The target is the HicA toxin of a Thermococcus toxin-antitoxin system.

Target sequence: MPMKRDHLVSTLTSKGFQKVTNRDHDWFFFVDPHTGEVYTQIRTKLSRGKKYKTLSDDLLQKIRRQLKFENKKQFTDYIKCTYTHVDHYNSLKQRGLI

Starting nanobody, numbered sequentially along the chain: DVQLVESGGGLVQAGGSLGLSCAASGTIADLDIMGWYRQAPGKQREMVATSLSEDVTLYADSAKGRFTISRDNAKNTVYLQMNSLKPEDTAVYYCNYVLFYDDETEESYWGQGTQVTVSS

The predicted pose of the binder on its target:
């Protein structure tokens, strides 16, 4: 289901992603919860502007894939705070993605 | 064809300071991330500091309060000022540039490494 951009941004920045803003985009990079290392291969980019206030299901699935969440349920659990920053780190490490 | 040239390493006594620099022959990218990593013999390479932009930096716990990363975008150069050095800071230090041309394409470049040795 569609979701507000600001809700996703707030979730990402509070739960393990560092935001970096350039002229037209916000970039989000995964940060190691133990060391602070930035894993640039685990990232997404969001456009800014009034037309991007609500994120479509298709865009949310693209974001999920780029951030390497395994499925929609895991991504939903992350947004609802039942799947944590450390949980995602452990998943990425176990899968050899970081 | 990005080439990275590191400089500034050497031998210093504990409590001393060193400044490292790394200059890149640059291309224009949508985003460039500059960082410093280090590797001591027999250990894994570890992040020391990362400059994600002029305004956003991240430090390893071991570096906080002692090391400062900075960048000069006009010169495509990243710096690491290291103060209050300890023997455990002894390592080969590598600069790293990650260039993003779009959200699906990135290129990562590493410097040759510069030795930092801190004597007690």
């Amino acid at each position: 289901m569609p979701m507000k951009r600001d809700h996703l941004v707030s979730t990402l920045t509070s739960k393990g992603f560092q935001k970096v803003t350039n002229r037209d985009h916000d970039w989000f990079f995964f940060v190691d919860p133990h060391t602070g290392e930035v894993y640039t291969q685990i990232r997404t980019k969001l456009s800014r502007g009034k037309k991007y206030k609500t994120l479509s299901d298709d865009l949310l699935q693209k974001i999920r894939r780029q951030l390497k969440f395994e499925n929609k349920k895991q991504f939903t659990d992350y947004i609802k705070c039942t799947y944590t920053h450390v949980d995602h780190y452990n998943s990425l490490k176990q899968r050899g993605l970081i | 064809d990005v080439q990275l040239v590191e400089s500034g390493g050497g031998l210093v006594q504990a409590g001393g300071s060193l400044g490292l620099s790394c200059a890149a022959s640059g291309t224009i990218a949508d985003l460039d991330i500059m960082g410093w990593y280090r590797q001591a013999p027999g250990k894994q390479r570890e992040m020391v500091a990362t400059s994600l932009s002029e305004d956003v930096t991240l430090y390893a716990d071991s570096a906080k309060g002692r090391f400062t990363i900075s960048r000069d975008n006009a010169k495509n150069t990243v710096y690491l000022q290291m103060n209050s050095l300890k023997p455990e800071d002894t390592a080969v230090y590598y600069c790293n540039y990650v260039l993003f041309y779009d959200d699906e394409t990135e290129e990562s470049y590493w410097g040759q490494g510069t030795q930092v040795t801190v004597s007690s």

All structures and outcomes here are computed predictions about the binding interface, not measurements.

## Variant 1: L52Y

Leu52, in the binder's CDR2, rests against the target's Val20, Phe29 and Val38. Is there room for a tyrosine?

Prediction: L52Y is tolerated, with about the same computed binding, and the starting design remains the parent. Tyr52 keeps Val20 and Val38 but loses Phe29. Gains in CDR1 may offset losses at binder Met47 and Leu58.

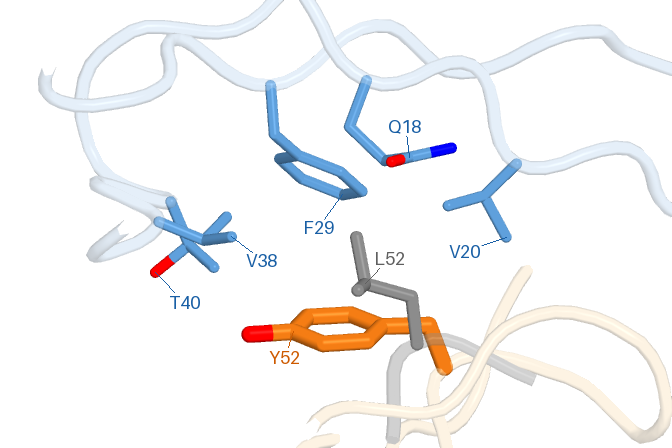
L52Y near target Val20, Phe29 and Val38, with the old side chain gray, the new one orange and target residues blue. Here and below, any dashes link polar atoms that lie close in one sampled model; the text counts only contacts that most of the models share.

## Variant 2: F100G

In CDR3, binder Phe100 lies against target Trp27, Phe29, Thr40 and Arg43. What happens without its side chain?

Prediction: Computed binding goes down. The nanobody adopts a different pose, in which Gly100 only grazes the target. The ring probably helps seat the loop.

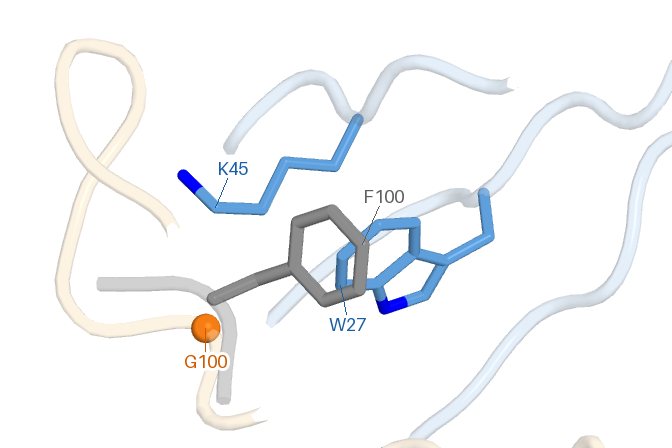
F100G near target Trp27 and Lys45, with the old binder overlaid on the new pose.

## Variant 3: D30E/E106Q

Binder Asp30, in CDR1, has a backbone hydrogen bond to target Asn22 and a salt bridge to Lys45. Glu106, in CDR3, pairs with target Arg43. What comes of lengthening one acid and neutralizing the other?

Prediction: The pair comes out ahead in the prediction and becomes the parent. Glu30 keeps the old contacts and also reaches target His25 and Trp27, while Gln106 hydrogen-bonds to Thr40 and Arg43. Either mutation, or both, could be responsible.

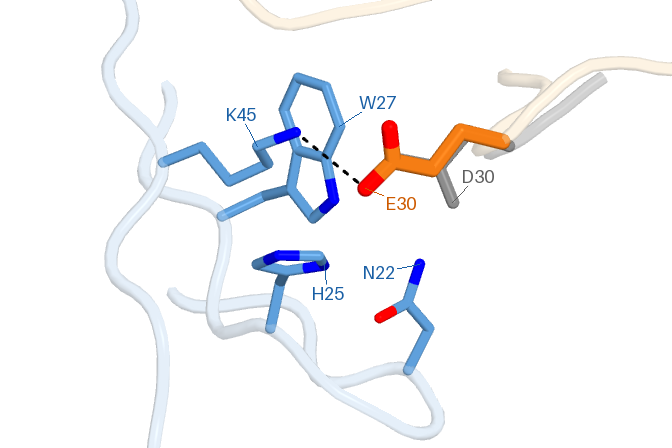
D30E with target Asn22, His25, Trp27 and Lys45.

## Variant 4: Q106P

Can proline replace binder Gln106, which hydrogen-bonds to target Thr40 and Arg43?

Prediction: Modelled affinity falls. Pro106 just brushes Arg43, and binder Asp103 loses its hydrogen bond to target Gln66. Proline has no polar side chain and restricts the backbone, both plausible costs.

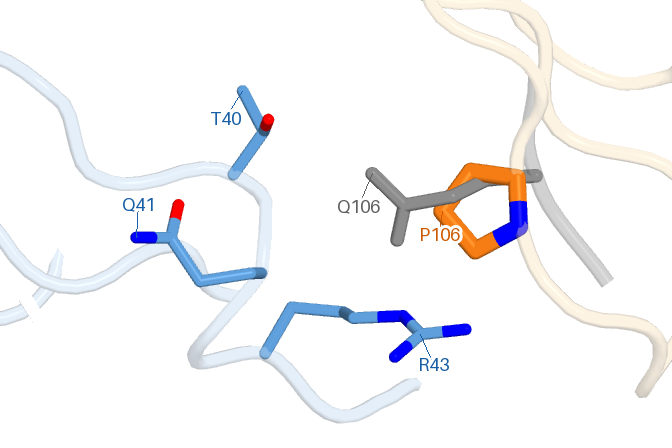
Q106P with target Thr40, Gln41 and Arg43.

## Variant 5: V98G

Binder Val98, early in CDR3, makes only glancing contact with target Thr40. Would glycine do as well?

Prediction: Computed binding drops sharply, and no reliable pose emerges. So faint a contact cannot explain this; valine may instead support the loop's shape.

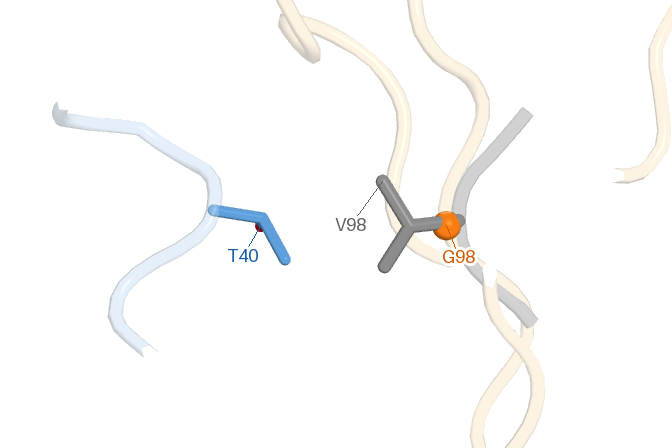
V98G near target Thr40, with the variant overlaid on the parent's pose.

## Variant 6: F100D

Binder Phe100 touches target Arg43 as well as Trp27, Phe29 and Thr40. Could aspartate take advantage of that positive charge?

Prediction: F100D is predicted to be very damaging, leaving the nanobody without a convincing placement. A small carboxylate is probably a poor partner for the aromatic rings here.

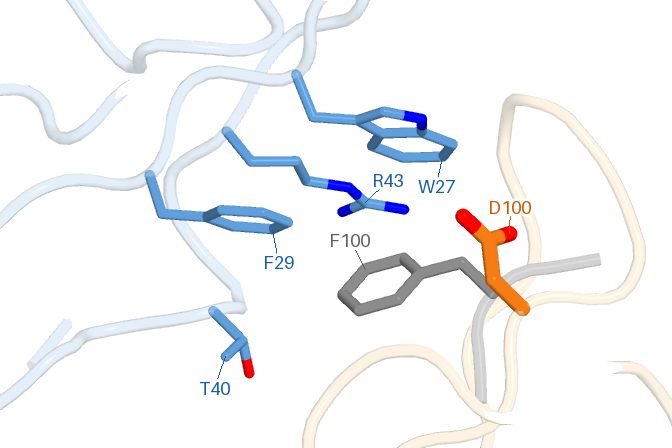
F100D near target Trp27, Phe29, Thr40 and Arg43, with the variant overlaid on the parent's pose.

## Variant 7: E104R

Binder Glu104, in CDR3, hydrogen-bonds to Gln66 on a target helix. What does reversing its charge do?

Prediction: Predicted binding is much weaker. Arg104 finds no lasting partner, the pose shifts, and binder Glu30 loses Asn22, His25 and Trp27. The target's nearby Arg43, Lys62 and Arg65 likely repel another positive charge.

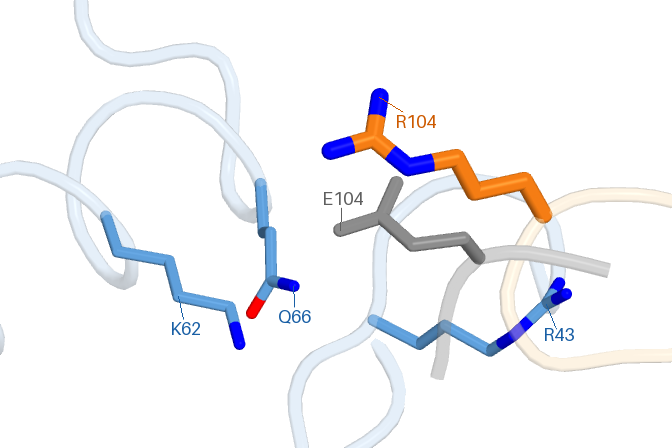
E104R with target Arg43, Lys62 and Gln66.

## Variant 8: L52V

Valine is hydrophobic like binder Leu52, but shorter. Can it cover the same target Val20, Phe29 and Val38?

Prediction: L52V comes out far behind in the prediction. The binder slides, placing Val52 against Trp27 and Phe29 and stripping several contacts from Glu30. Since tyrosine is tolerated, this position probably needs more reach than valine offers.

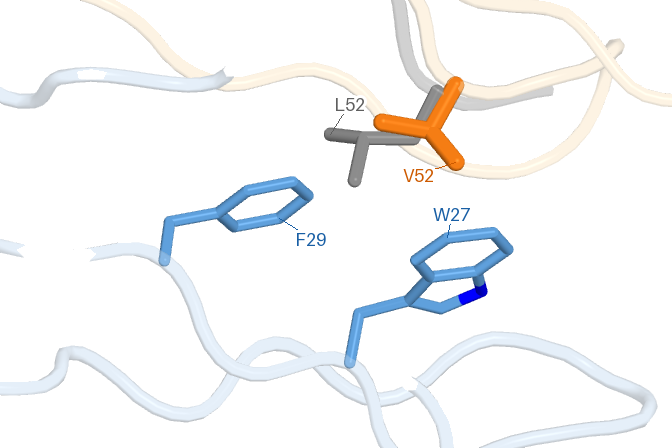
L52V near target Trp27 and Phe29, with the old binder overlaid on the new pose.

## Variant 9: L58A

Binder Leu58, in CDR2, sits against target Val38. What follows from trimming it to alanine?

Prediction: Predicted affinity rises, and L58A joins the parent. Ala58 hardly meets Val38, but binder Met47 now packs there. Binder Asp61 gains a backbone-to-backbone hydrogen bond with target Thr35, and Glu104 a salt bridge with Arg65. Less bulk may let the surfaces settle together, despite some lost packing elsewhere.

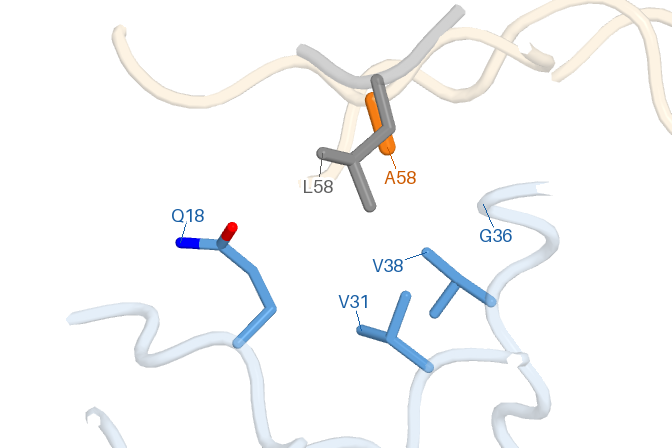
L58A with target Gln18, Gly36 and Val38.

## Variant 10: E104L

Binder Glu104 now engages both Arg65 and Gln66 of the target. How does an uncharged leucine fare?

Prediction: Computed binding goes down. Leu104 only skims Arg43 and Gln66, and can form neither the salt bridge nor the hydrogen bond. Together with E104R, this suggests that the site prefers an acid.

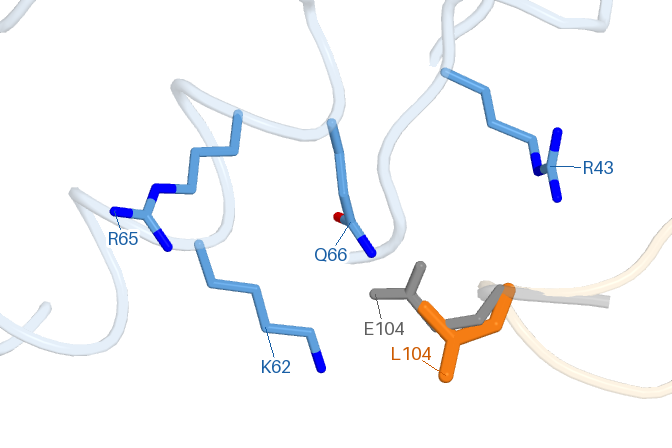
E104L with target Arg43, Lys62, Arg65 and Gln66.

## Variant 11: L31K

Binder Leu31, in CDR1, leans on target Trp27 and Phe29. What does lysine do beside these rings?

Prediction: L31K is predicted to be advantageous and is carried forward. Lys31 makes little contact, and Glu30 loses Asn22, His25 and Trp27. However, binder Met47 and Asp102 gain backbone hydrogen bonds to target Glu37 and Arg43 respectively, and Asp103 packs against Trp27. The benefit seems indirect, perhaps from a better-seated CDR3.

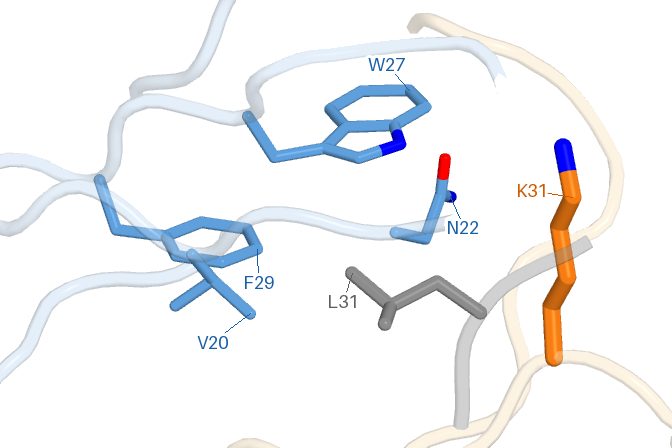
L31K with target Val20, Asn22, Trp27 and Phe29.

## Variant 12: F100V

In this parent, binder Phe100 contacts target Phe29, Thr40 and Arg43. Is a smaller hydrophobic residue enough?

Prediction: Modelled affinity falls steeply. Val100 has no consistent contact, the pose moves, and binder Met47 and Asp61 lose their backbone hydrogen bonds. Valine apparently cannot span the surface that the ring covers.

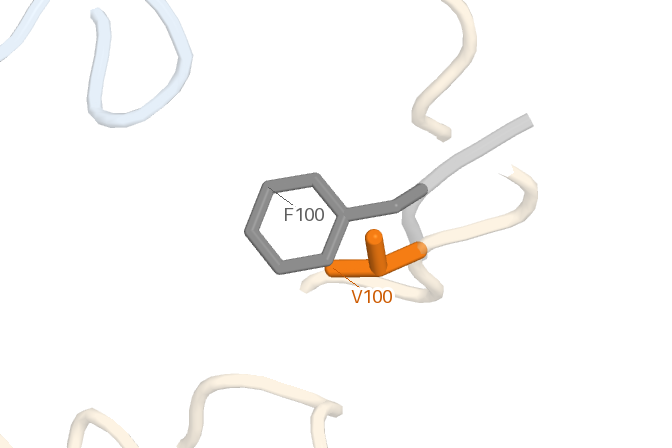
F100V, with the old binder overlaid on the new pose.

## Variant 13: D103E

Binder Asp103, in CDR3, packs against target Trp27 and Lys45, forms a salt bridge with that lysine, and has a backbone hydrogen bond to Arg43. Does one extra methylene matter?

Prediction: Predicted binding is far weaker. Glu103 retains the Arg43 and Lys45 interactions and loses Trp27. That hardly accounts for so large a drop, though the longer chain may fit poorly.

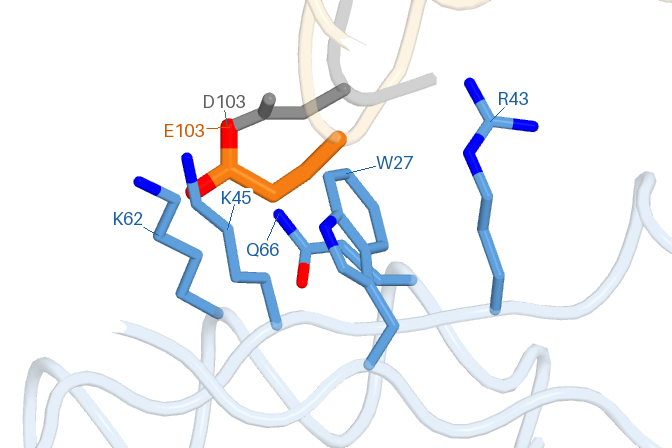
D103E with target Trp27, Arg43 and Lys45.

## Variant 14: F100R

Arginine is large and has a flat tip. Can it stand in for binder Phe100 against target Phe29, Thr40 and Arg43?

Prediction: F100R lands well behind the parent in the prediction. The binder takes another pose, with Arg100 close to the positively charged Arg43. Repulsion probably compounds the loss of the ring.

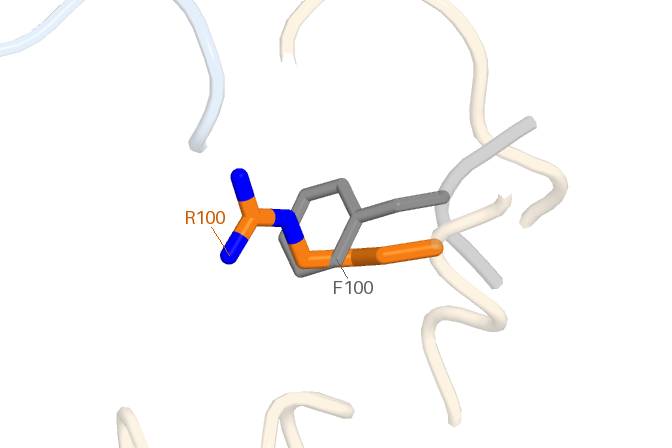
F100R, with the old binder overlaid on the new pose.

## Variant 15: A58I

Binder Ala58 scarcely reaches target Val38. What happens when isoleucine takes its place?

Prediction: Computed binding goes down a long way. Ile58 touches Val20, Phe29, Val38 and Thr40, but in a shifted pose where binder Met47 loses Glu37 and Leu52 loses Val38. Its bulk seems to win local contacts at the expense of the overall fit.

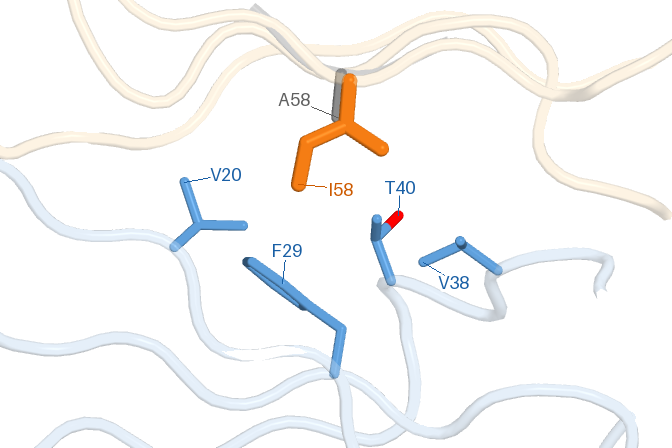
A58I near target Val20, Phe29, Val38 and Thr40, with the old binder overlaid on the new pose.

## Variant 16: F100V/D103E

Binder Phe100 contacts target Phe29, Thr40 and Arg43, while Asp103 engages Trp27, Arg43 and Lys45. Can shrinking one and lengthening the other balance out?

Prediction: The combination is predicted to be severely damaging, like each mutation alone. The pose changes, and neither new residue holds a stable contact, so there is no sign of compensation.

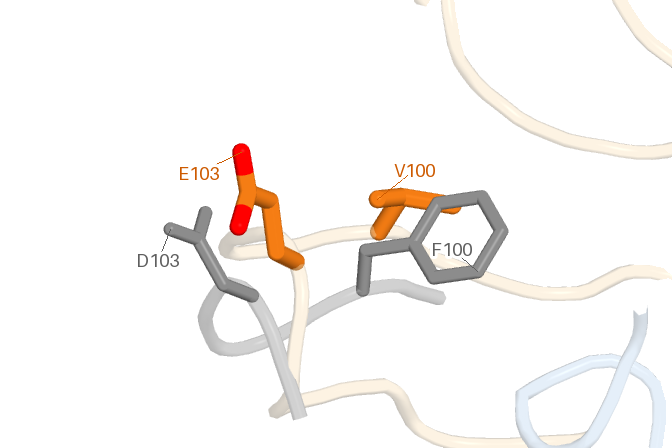
F100V/D103E, with the old binder overlaid on the new pose.

## What the predictions favor

The best design is variant 11, carrying D30E/L31K/L58A/E106Q. Its predicted binding is much stronger than the starting nanobody's, and its interface is modelled with confidence.

Final sequence: DVQLVESGGGLVQAGGSLGLSCAASGTIAEKDIMGWYRQAPGKQREMVATSLSEDVTAYADSAKGRFTISRDNAKNTVYLQMNSLKPEDTAVYYCNYVLFYDDETQESYWGQGTQVTVSS

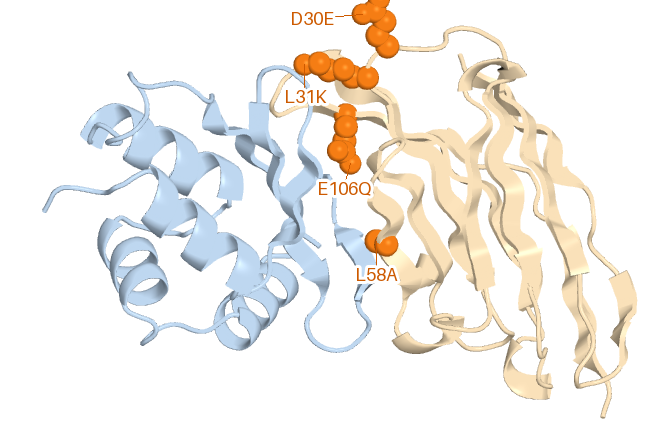
The final complex, with the target pale blue, the binder pale orange and side chains that differ from the start as orange spheres.

CDR3 carries much of the interface. The predictions favor phenylalanine at binder position 100, against target Phe29, Thr40 and Arg43, with short Asp103 facing Lys45 and acidic Glu104 facing Arg65 and Gln66. Polar Gln106 and the loop's backbone hydrogen-bond to Arg43, while Val98 may hold the loop in shape.

On the target's hydrophobic strands, the predictions favor leucine or tyrosine at binder position 52, over Val20 and Val38, and a small residue at 58. Framework Met47 and Asp61 add backbone hydrogen bonds to target Glu37 and Thr35. In CDR1, lysine is preferred to leucine at 31, although neither it nor Glu30 is a main contact in the final model.

The changes to avoid in the binder are positive charge at 100 or 104, loss of the ring at 100 or the acid at 104, a longer acid at 103, glycine at 98, proline at 106, valine at 52 and bulk at 58.